User: Which surface does this nanobody cover on its target, a DUF4354 domain-containing protein from Enterobacterales?

Target: MRNLLTKGICLALALSAAGTAQAVEKESHGDKFTGITIFAQKESQGSQWNSVTGEAKYMVSYKVTLDNASGKSIEPGKDNKICFFLFDKTGKTFMSTGIQLEMLKKYEPRDNRTGEVYFASSNPDVLNMPFVRFGMGKDCIN

Starting nanobody: DVQLQESGGGLVQAGGSLRLSCAASGSILSLAEIGWWRQAPGKEREFVARIISIGDTELADSVKGRFTISIDSAENTLALQMNRLKPEDTAVYYCFAKGFPEYWGQGTQVTVSS

Predicted starting complex, target first:
């Protein structure tokens, strides 16, 4: 048993949540992003328990490849944010809460990059969403 | 696990400058949403600055024009340049990154005397 003083957080085991069972290509669903394709595979999941507030926080990570075949550059930044969404058929969505900096470099035409994308929510549904899509600009504003 | 270690804190008179650094145990470009938060005595931890993308940053309104955040890829560090310091900037400053779980440094004390 680990000492609670050294871990103020209950760490749920990453349930062998290896992306192998989730090695499914997922495409961008927006026609407004013609020529931009993403592939996403779940890498890890977990949870944290805050013993002070009594609240849980659920987290997943995805290995995402963004392939820019649009013929235009993509330059992520404060004036052109990029984001990713987990979603399902009912319309429930979770926006990405972190994107690995390697994925936030400029994309020239025909560039692709692979990196980690994180999603976190107090809603455990974030752990089991079946689809991933790309968002840009206005889509990434809460 | 990624470890973050801050340095550069200290005592400075109002109007002065300090430069904080955050070293990461792995490549800093492999981290997500890296930045700085601070906590003054008796207050909640608050956002200071973060990297939006390579070459683009976000700063809290209270520090805009005075603070600059940057990545030094050669040194594998995140830096916070703090100019025109005010007593209100007195706090423990934390390096932060998102990961699995979130990563926090131990913090470095900045004290601005009037």
């Amino acid at each position: 048993m680990r000492n609670l003083l050294t871990k103020g957080i209950c760490l749920a085991l990453a349930l062998s949540a290896a992306g192998t069972a989730q090695a499914v290509e997922k495409e961008s669903h927006g026609d407004k992003f013609t020529g931009i394709t993403i592939f996403a595979q779940k890498e890890s999941q977990g949870s944290q328990w805050n013993s002070v507030t009594g609240e849980a926080k659920y987290m997943v990570s995805y290995k995402v490849t963004l392939d820019n075949a649009s013929g235009k550059s993509i330059e992520p930044g404060k004036d052109n944010k990029i984001c990713f969404f987990l979603f399902d058929k009912t319309g429930k969505t979770f926006m990405s809460t972190g994107i690995q900096l390697e994925m936030l470099k400029k994309y020239e035409p025909r560039d692709n990059r692979t990196g980690e994308v994180y999603f976190a929510s107090s809603n455990p549904d974030v752990l089991n969403m079946p689809f991933v899509r790309f968002g840009m600009g206005k889509d990434c504003i809460n | 696990d990624v470890q973050l270690q801050e340095s550069g804190g200290g005592l400075v008179q109002a109007g002065g400058s300090l430069r904080l650094s955050c070293a990461a145990s792995g490549s800093i470009l492999s981290l997500a949403e890296i930045g700085w938060w601070r906590q003054a005595p008796g207050k909640e931890r608050e956002f200071v600055a973060r990297i939006i993308s390579i070459g683009d940053t976000e700063l809290a309104d209270s520090v805009k024009g005075r603070f600059t955040i940057s990545i030094d890829s050669a040194e594998n560090t995140l830096a916070l340049q703090m100019n025109r310091l005010k007593p209100e900037d007195t706090a423990v400053y934390y390096c932060f990154a998102k990961g699995f779980p979130e990563y926090w440094g131990q913090g470095t004390q900045v004290t601005v005397s009037s």

Reply: It covers a patch of strands, loops and helix, with residues numbered sequentially along each chain rather than by an antibody scheme. CDR1 lies along target residues G98 to E102, CDR2 meets the target's P76 to K78 loop and K105, and binder F100 in CDR3 rests on target S44, Q45, M59, V60, S61 and Y118. The complexes are computer models, and every binding outcome drawn from them is a prediction, not a measurement.

User: Each variant is compared with the template, the best design so far. What does the mutation E102K do in the binder's CDR3?

Reply: It comes out behind in the prediction. Binder E102 only grazes target K57, and with lysine there the model finds no reliable pose. Replacing a negative charge with a positive one near a target lysine may introduce repulsion.

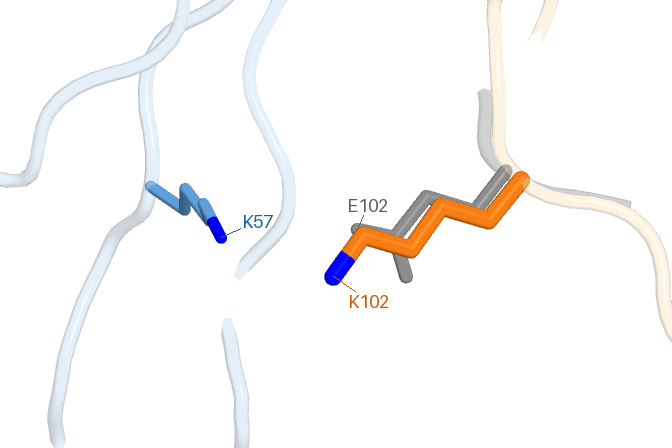
E102K near target K57, with the old side chain gray, the new one orange and target residues blue. Throughout, dashed lines are the polar contacts of just the one model drawn; the description keeps to bonds found in a majority of the models.

User: What about I34F in CDR1?

Reply: That is a large predicted loss. Binder I34 packs against target L101, while the phenylalanine variant cannot be placed with confidence. Both side chains are hydrophobic, so the likely problem is shape: a broad, rigid ring may not fit where isoleucine does.

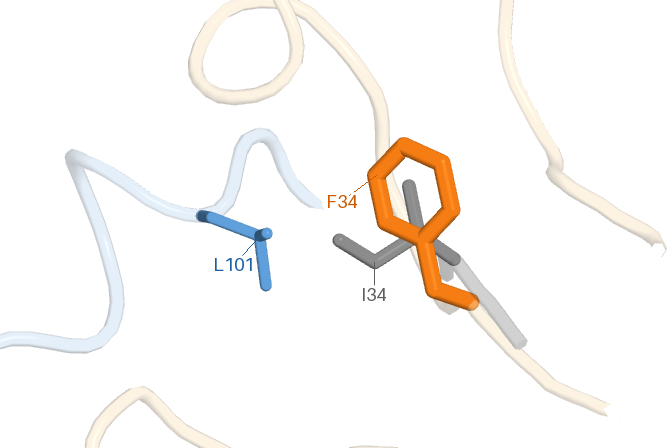
I34F beside target L101.

User: And I28A, in the same loop?

Reply: The variant falls far behind in the prediction, with no dependable pose. Binder I28 makes only glancing contact with target L101, too little to explain the result. Its bulk may instead support the shape of CDR1.

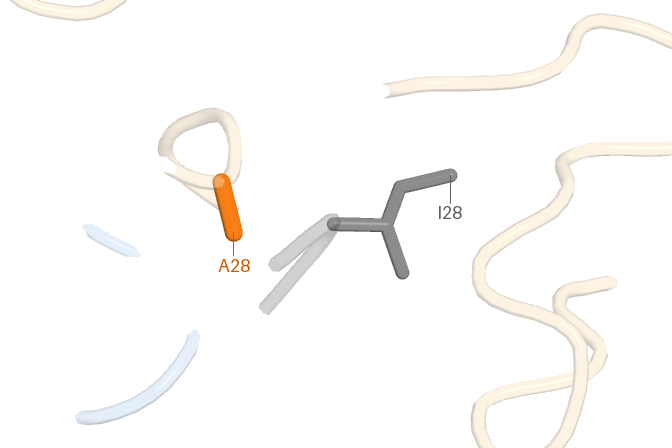
I28A overlaid on the template's pose, with no target residue close enough to draw.

User: How does D56N in CDR2 fare?

Reply: It gives a predicted loss. Binder D56 sits against target G77 and K78, forming both a salt bridge with K78 and a hydrogen bond to its backbone. Asparagine is similar in size but neutral, and the pose becomes uncertain, which suggests that the charge helps hold CDR2 against this loop.

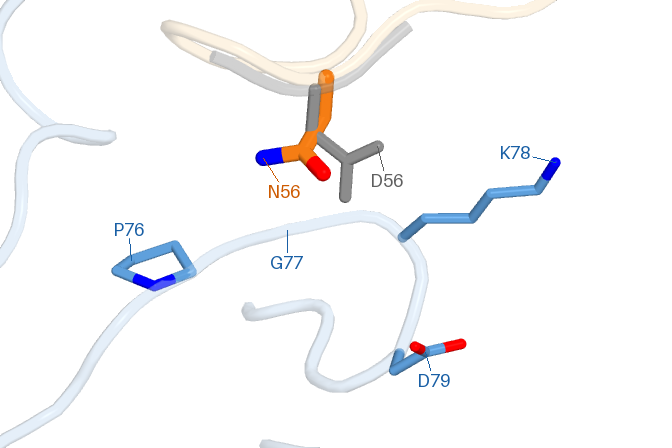
D56N with target P76, G77, K78 and D79.

User: What happens with S30I in CDR1?

Reply: The prediction puts it far behind. Binder S30 hydrogen-bonds to target Q100 through its backbone, and no convincing pose emerges with isoleucine. That backbone group is still available, so the nonpolar side chain may be a poor neighbour for the polar glutamine.

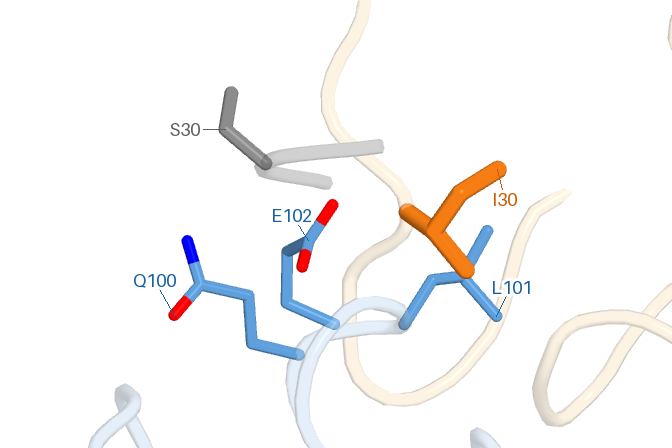
S30I overlaid on the template's pose, with target Q100, L101 and E102.

User: What does S53P do in CDR2?

Reply: It brings a large predicted loss. Binder S53 leans on target P76 and hydrogen-bonds to its backbone, whereas the variant has no settled pose. Proline lacks both a hydroxyl and a backbone NH, and it restricts the loop's geometry. Any of these differences could matter.

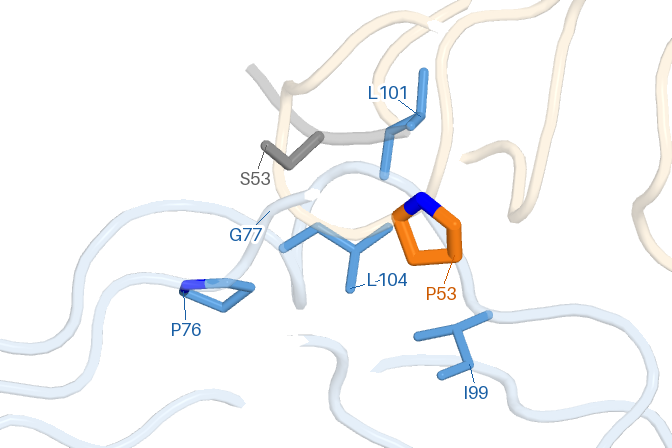
S53P overlaid on the template's pose, with target P76, G77, I99, L101 and L104.

User: How about E102D in the binder?

Reply: It comes out about level in the prediction, so the template stays. The faint contact with target K57 gives way to no persistent contact at all. Elsewhere, binder E33 gains packing on target G98, binder K98 trades its hydrogen bond to target T97 for packing on Y118, and binder F100 loses target V60 and Y118. Since aspartate is tolerated and lysine is not, charge seems to matter more here than reach.

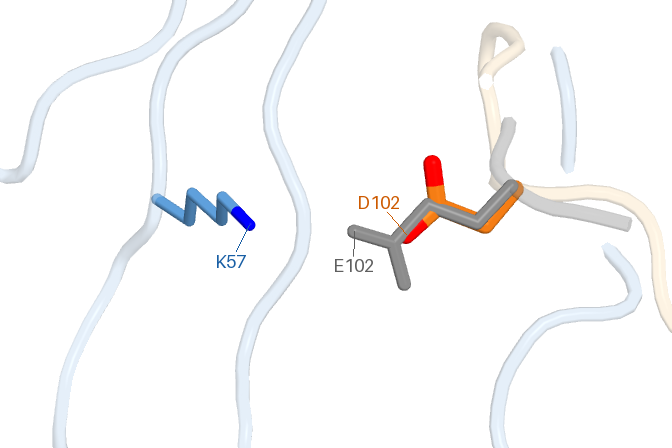
E102D near target K57.

User: And S30T?

Reply: There is essentially no predicted change, and it is not carried forward. Threonine keeps the backbone hydrogen bond to target Q100, and binder E33 picks up contact with target G98. Threonine branches at the beta carbon just as isoleucine does, so branching alone seems unlikely to explain the S30I result.

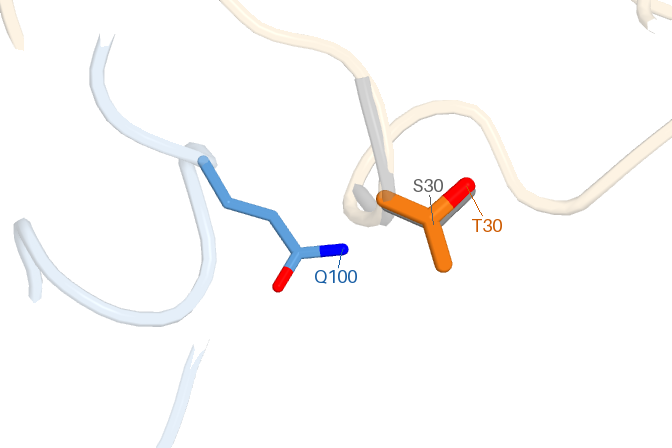
S30T beside target Q100.

User: What is the outcome for I52T in CDR2?

Reply: This variant comes out far behind in the prediction. Binder I52 packs against target G77 and K78, and with threonine the model cannot position the nanobody reliably. The smaller, more polar side chain probably supplies too little hydrophobic bulk, whether for the target or for the binder's own loop.

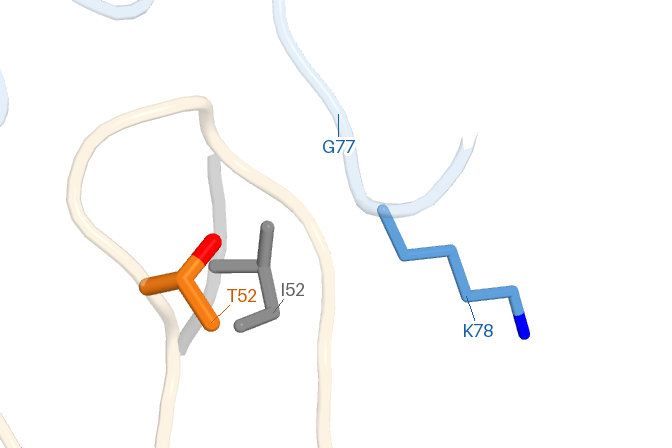
I52T overlaid on the template's pose, with target G77 and K78.

User: How does S30V compare?

Reply: It is a large predicted loss. Serine's backbone bond to target Q100 gives way to an uncertain pose. Valine has nearly the shape of the tolerated threonine, with a methyl in place of the hydroxyl, which points to a preference for polarity at this position.

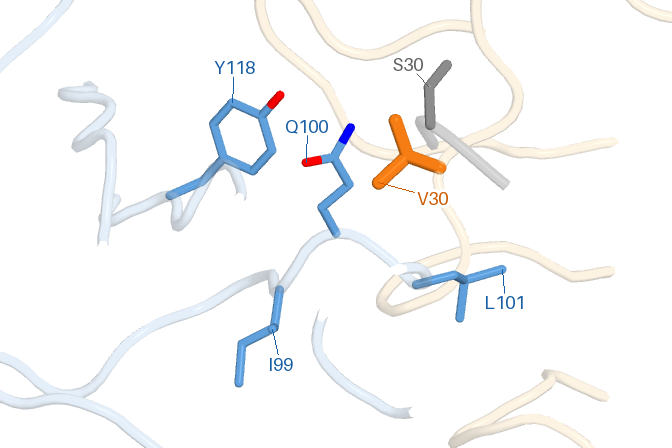
S30V overlaid on the template's pose, with target I99, Q100, L101 and Y118.

User: What about L29A in CDR1?

Reply: It lands behind in the prediction, without a trustworthy pose. Binder L29 makes a backbone-to-backbone hydrogen bond with target E102. Alanine could make the same bond, so the leucine side chain may be needed to seat the loop where that bond can form.

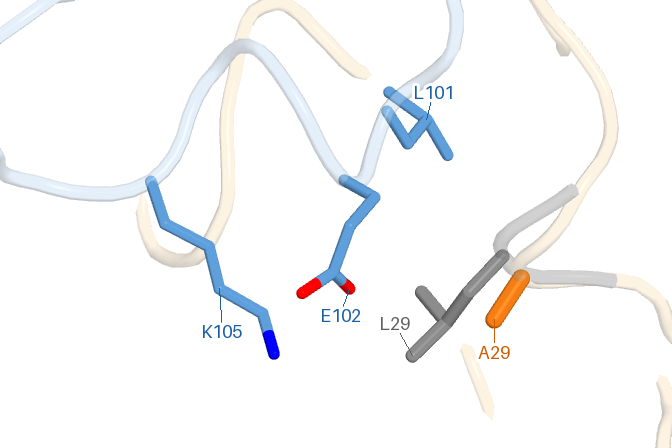
L29A with target L101, E102 and K105.

User: And S30R?

Reply: S30R comes out far ahead in the prediction and becomes the template. Arginine retains the backbone hydrogen bond to target Q100, and the new contacts appear around it. Binder L29 adds a backbone-to-backbone bond with target L101, binder I54 forms one with target L104, and binder S53 packs on L104 too. A long side chain with a polar tip may let both loops settle against the target helix, though no salt bridge from the arginine appears to account for the gain.

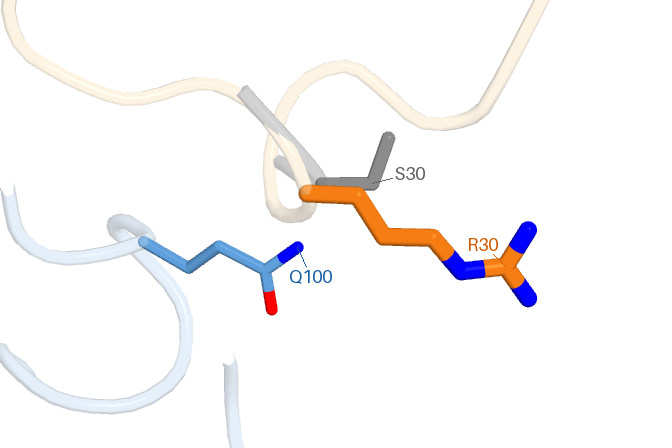
S30R beside target Q100.

User: What does G99I in CDR3 do to that template?

Reply: It produces a large predicted loss. Binder G99 just brushes target Y118, and isoleucine does pack against that ring. However, binder K98 loses its hydrogen bond to the backbone of target T97, and binder F100 loses contact with target S44 and V60. The added bulk or reduced flexibility probably displaces the loop, so one new contact comes at its neighbours' expense.

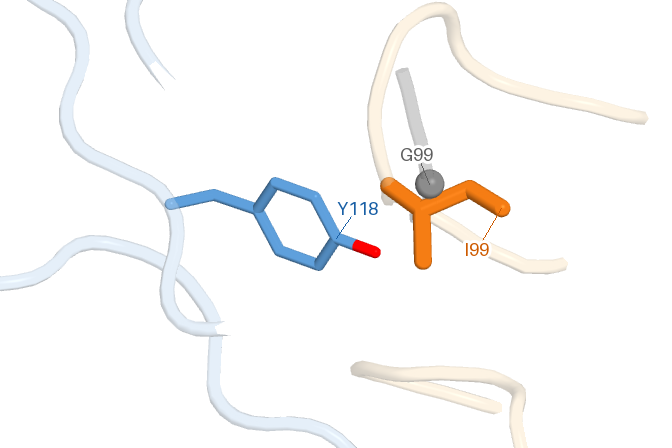
G99I beside target Y118.

User: How does the binder fare with P101N, also in CDR3?

Reply: It earns a predicted gain, making S30R+P101N the template. Binder P101 only skims target M59, and asparagine has no lasting contact with the target. The pose shifts: binder I54 gains packing on target L104, binder I52 leaves target G77, and binder S53 loses its packing and hydrogen bond with target P76. Removing proline's constraint may let the nanobody reseat toward the helix, but the contacts do not establish the cause.

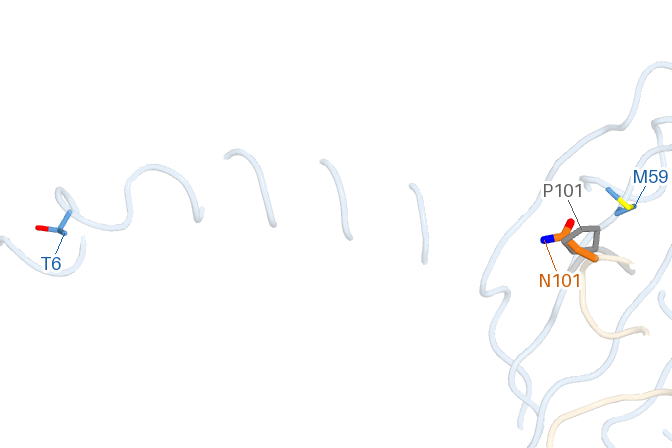
P101N with target T6 and M59.

User: What about L31F in CDR1?

Reply: The prediction places it ahead, and the template is now S30R+L31F+P101N. Phenylalanine preserves leucine's backbone-to-backbone hydrogen bond with target L101, while binder L29 and I34 gain packing on that same target residue. The ring makes no evident target contact itself, so it may act by shaping CDR1 around L101.

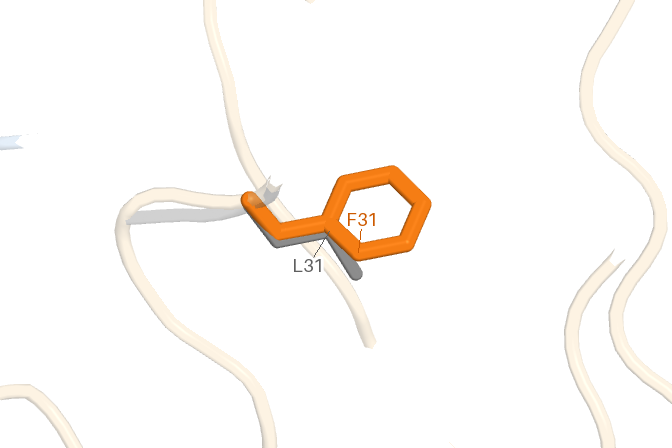
L31F, with no target residue close enough to draw.

User: And I52T on this template?

Reply: It is a large predicted loss here as well. Isoleucine and threonine both lie at the fringe of target L101 and L104, but the neighbouring contacts change. Binder S53 gains packing and a hydrogen bond to the backbone of target I99, while binder I54 loses its packing on target L104. With losses on both templates, I52 looks important for holding CDR2 in shape even when it has little direct contact.

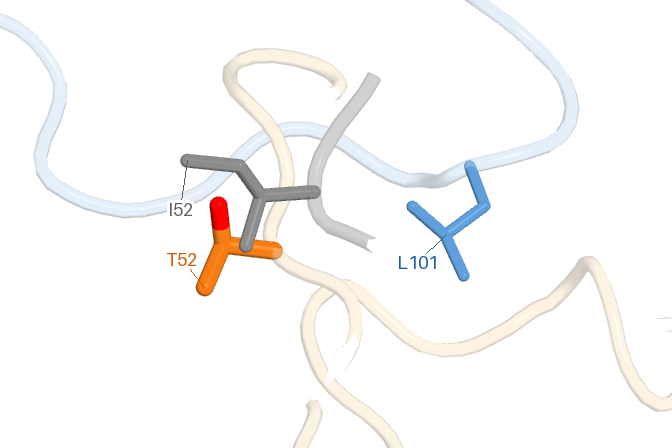
I52T near target L101.

User: Which design is best overall?

Reply: S30R+L31F+P101N, which comes out far ahead of the start in the prediction and has a confidently modelled interface.

Its sequence: DVQLQESGGGLVQAGGSLRLSCAASGSILRFAEIGWWRQAPGKEREFVARIISIGDTELADSVKGRFTISIDSAENTLALQMNRLKPEDTAVYYCFAKGFNEYWGQGTQVTVSS

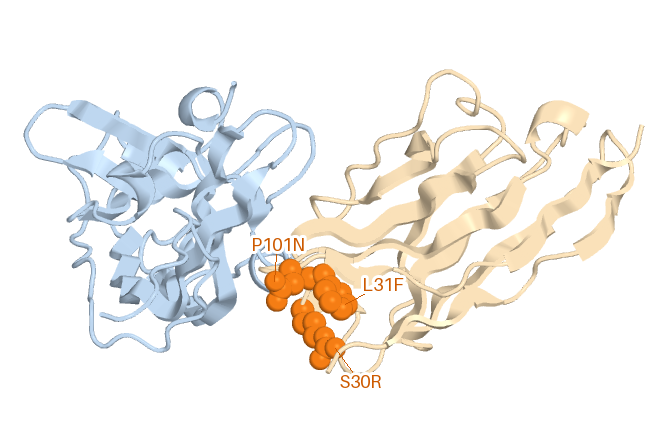
The whole final complex, with the target pale blue, the binder pale orange and the side chains that differ from the start as orange spheres.

User: What does this target want from a binder?

Reply: The predictions favor a CDR1 whose backbone pairs with target Q100, L101 and E102 through binder L29, R30 and F31. Position 29 prefers leucine to alanine, position 30 suits a polar side chain, with arginine the best tried, and position 31 prefers phenylalanine to leucine. Aliphatic side chains at binder L29, I34 and I51 surround target L101, and the small binder A32 fits against target G98, I99 and Y118.

In CDR2, binder I54 packs on target L104 and K105, and binder D56 rests on target K78, although its salt bridge is absent from the final model. In CDR3, the aromatic binder F100 covers the target strands around M59 and Y118. Binder positions 32, 51, 54 and 100 are not varied, so their roles rest on contacts alone. Around F100, the predictions favor glycine at 99, asparagine over proline at 101 and an acidic residue at 102.

They disfavor shrinking binder I28, L29 or I52, and neutralizing D56 on the starting design. The other things to avoid in the binder are valine or isoleucine at 30, phenylalanine at 34, proline at 53, isoleucine at 99 and lysine at 102.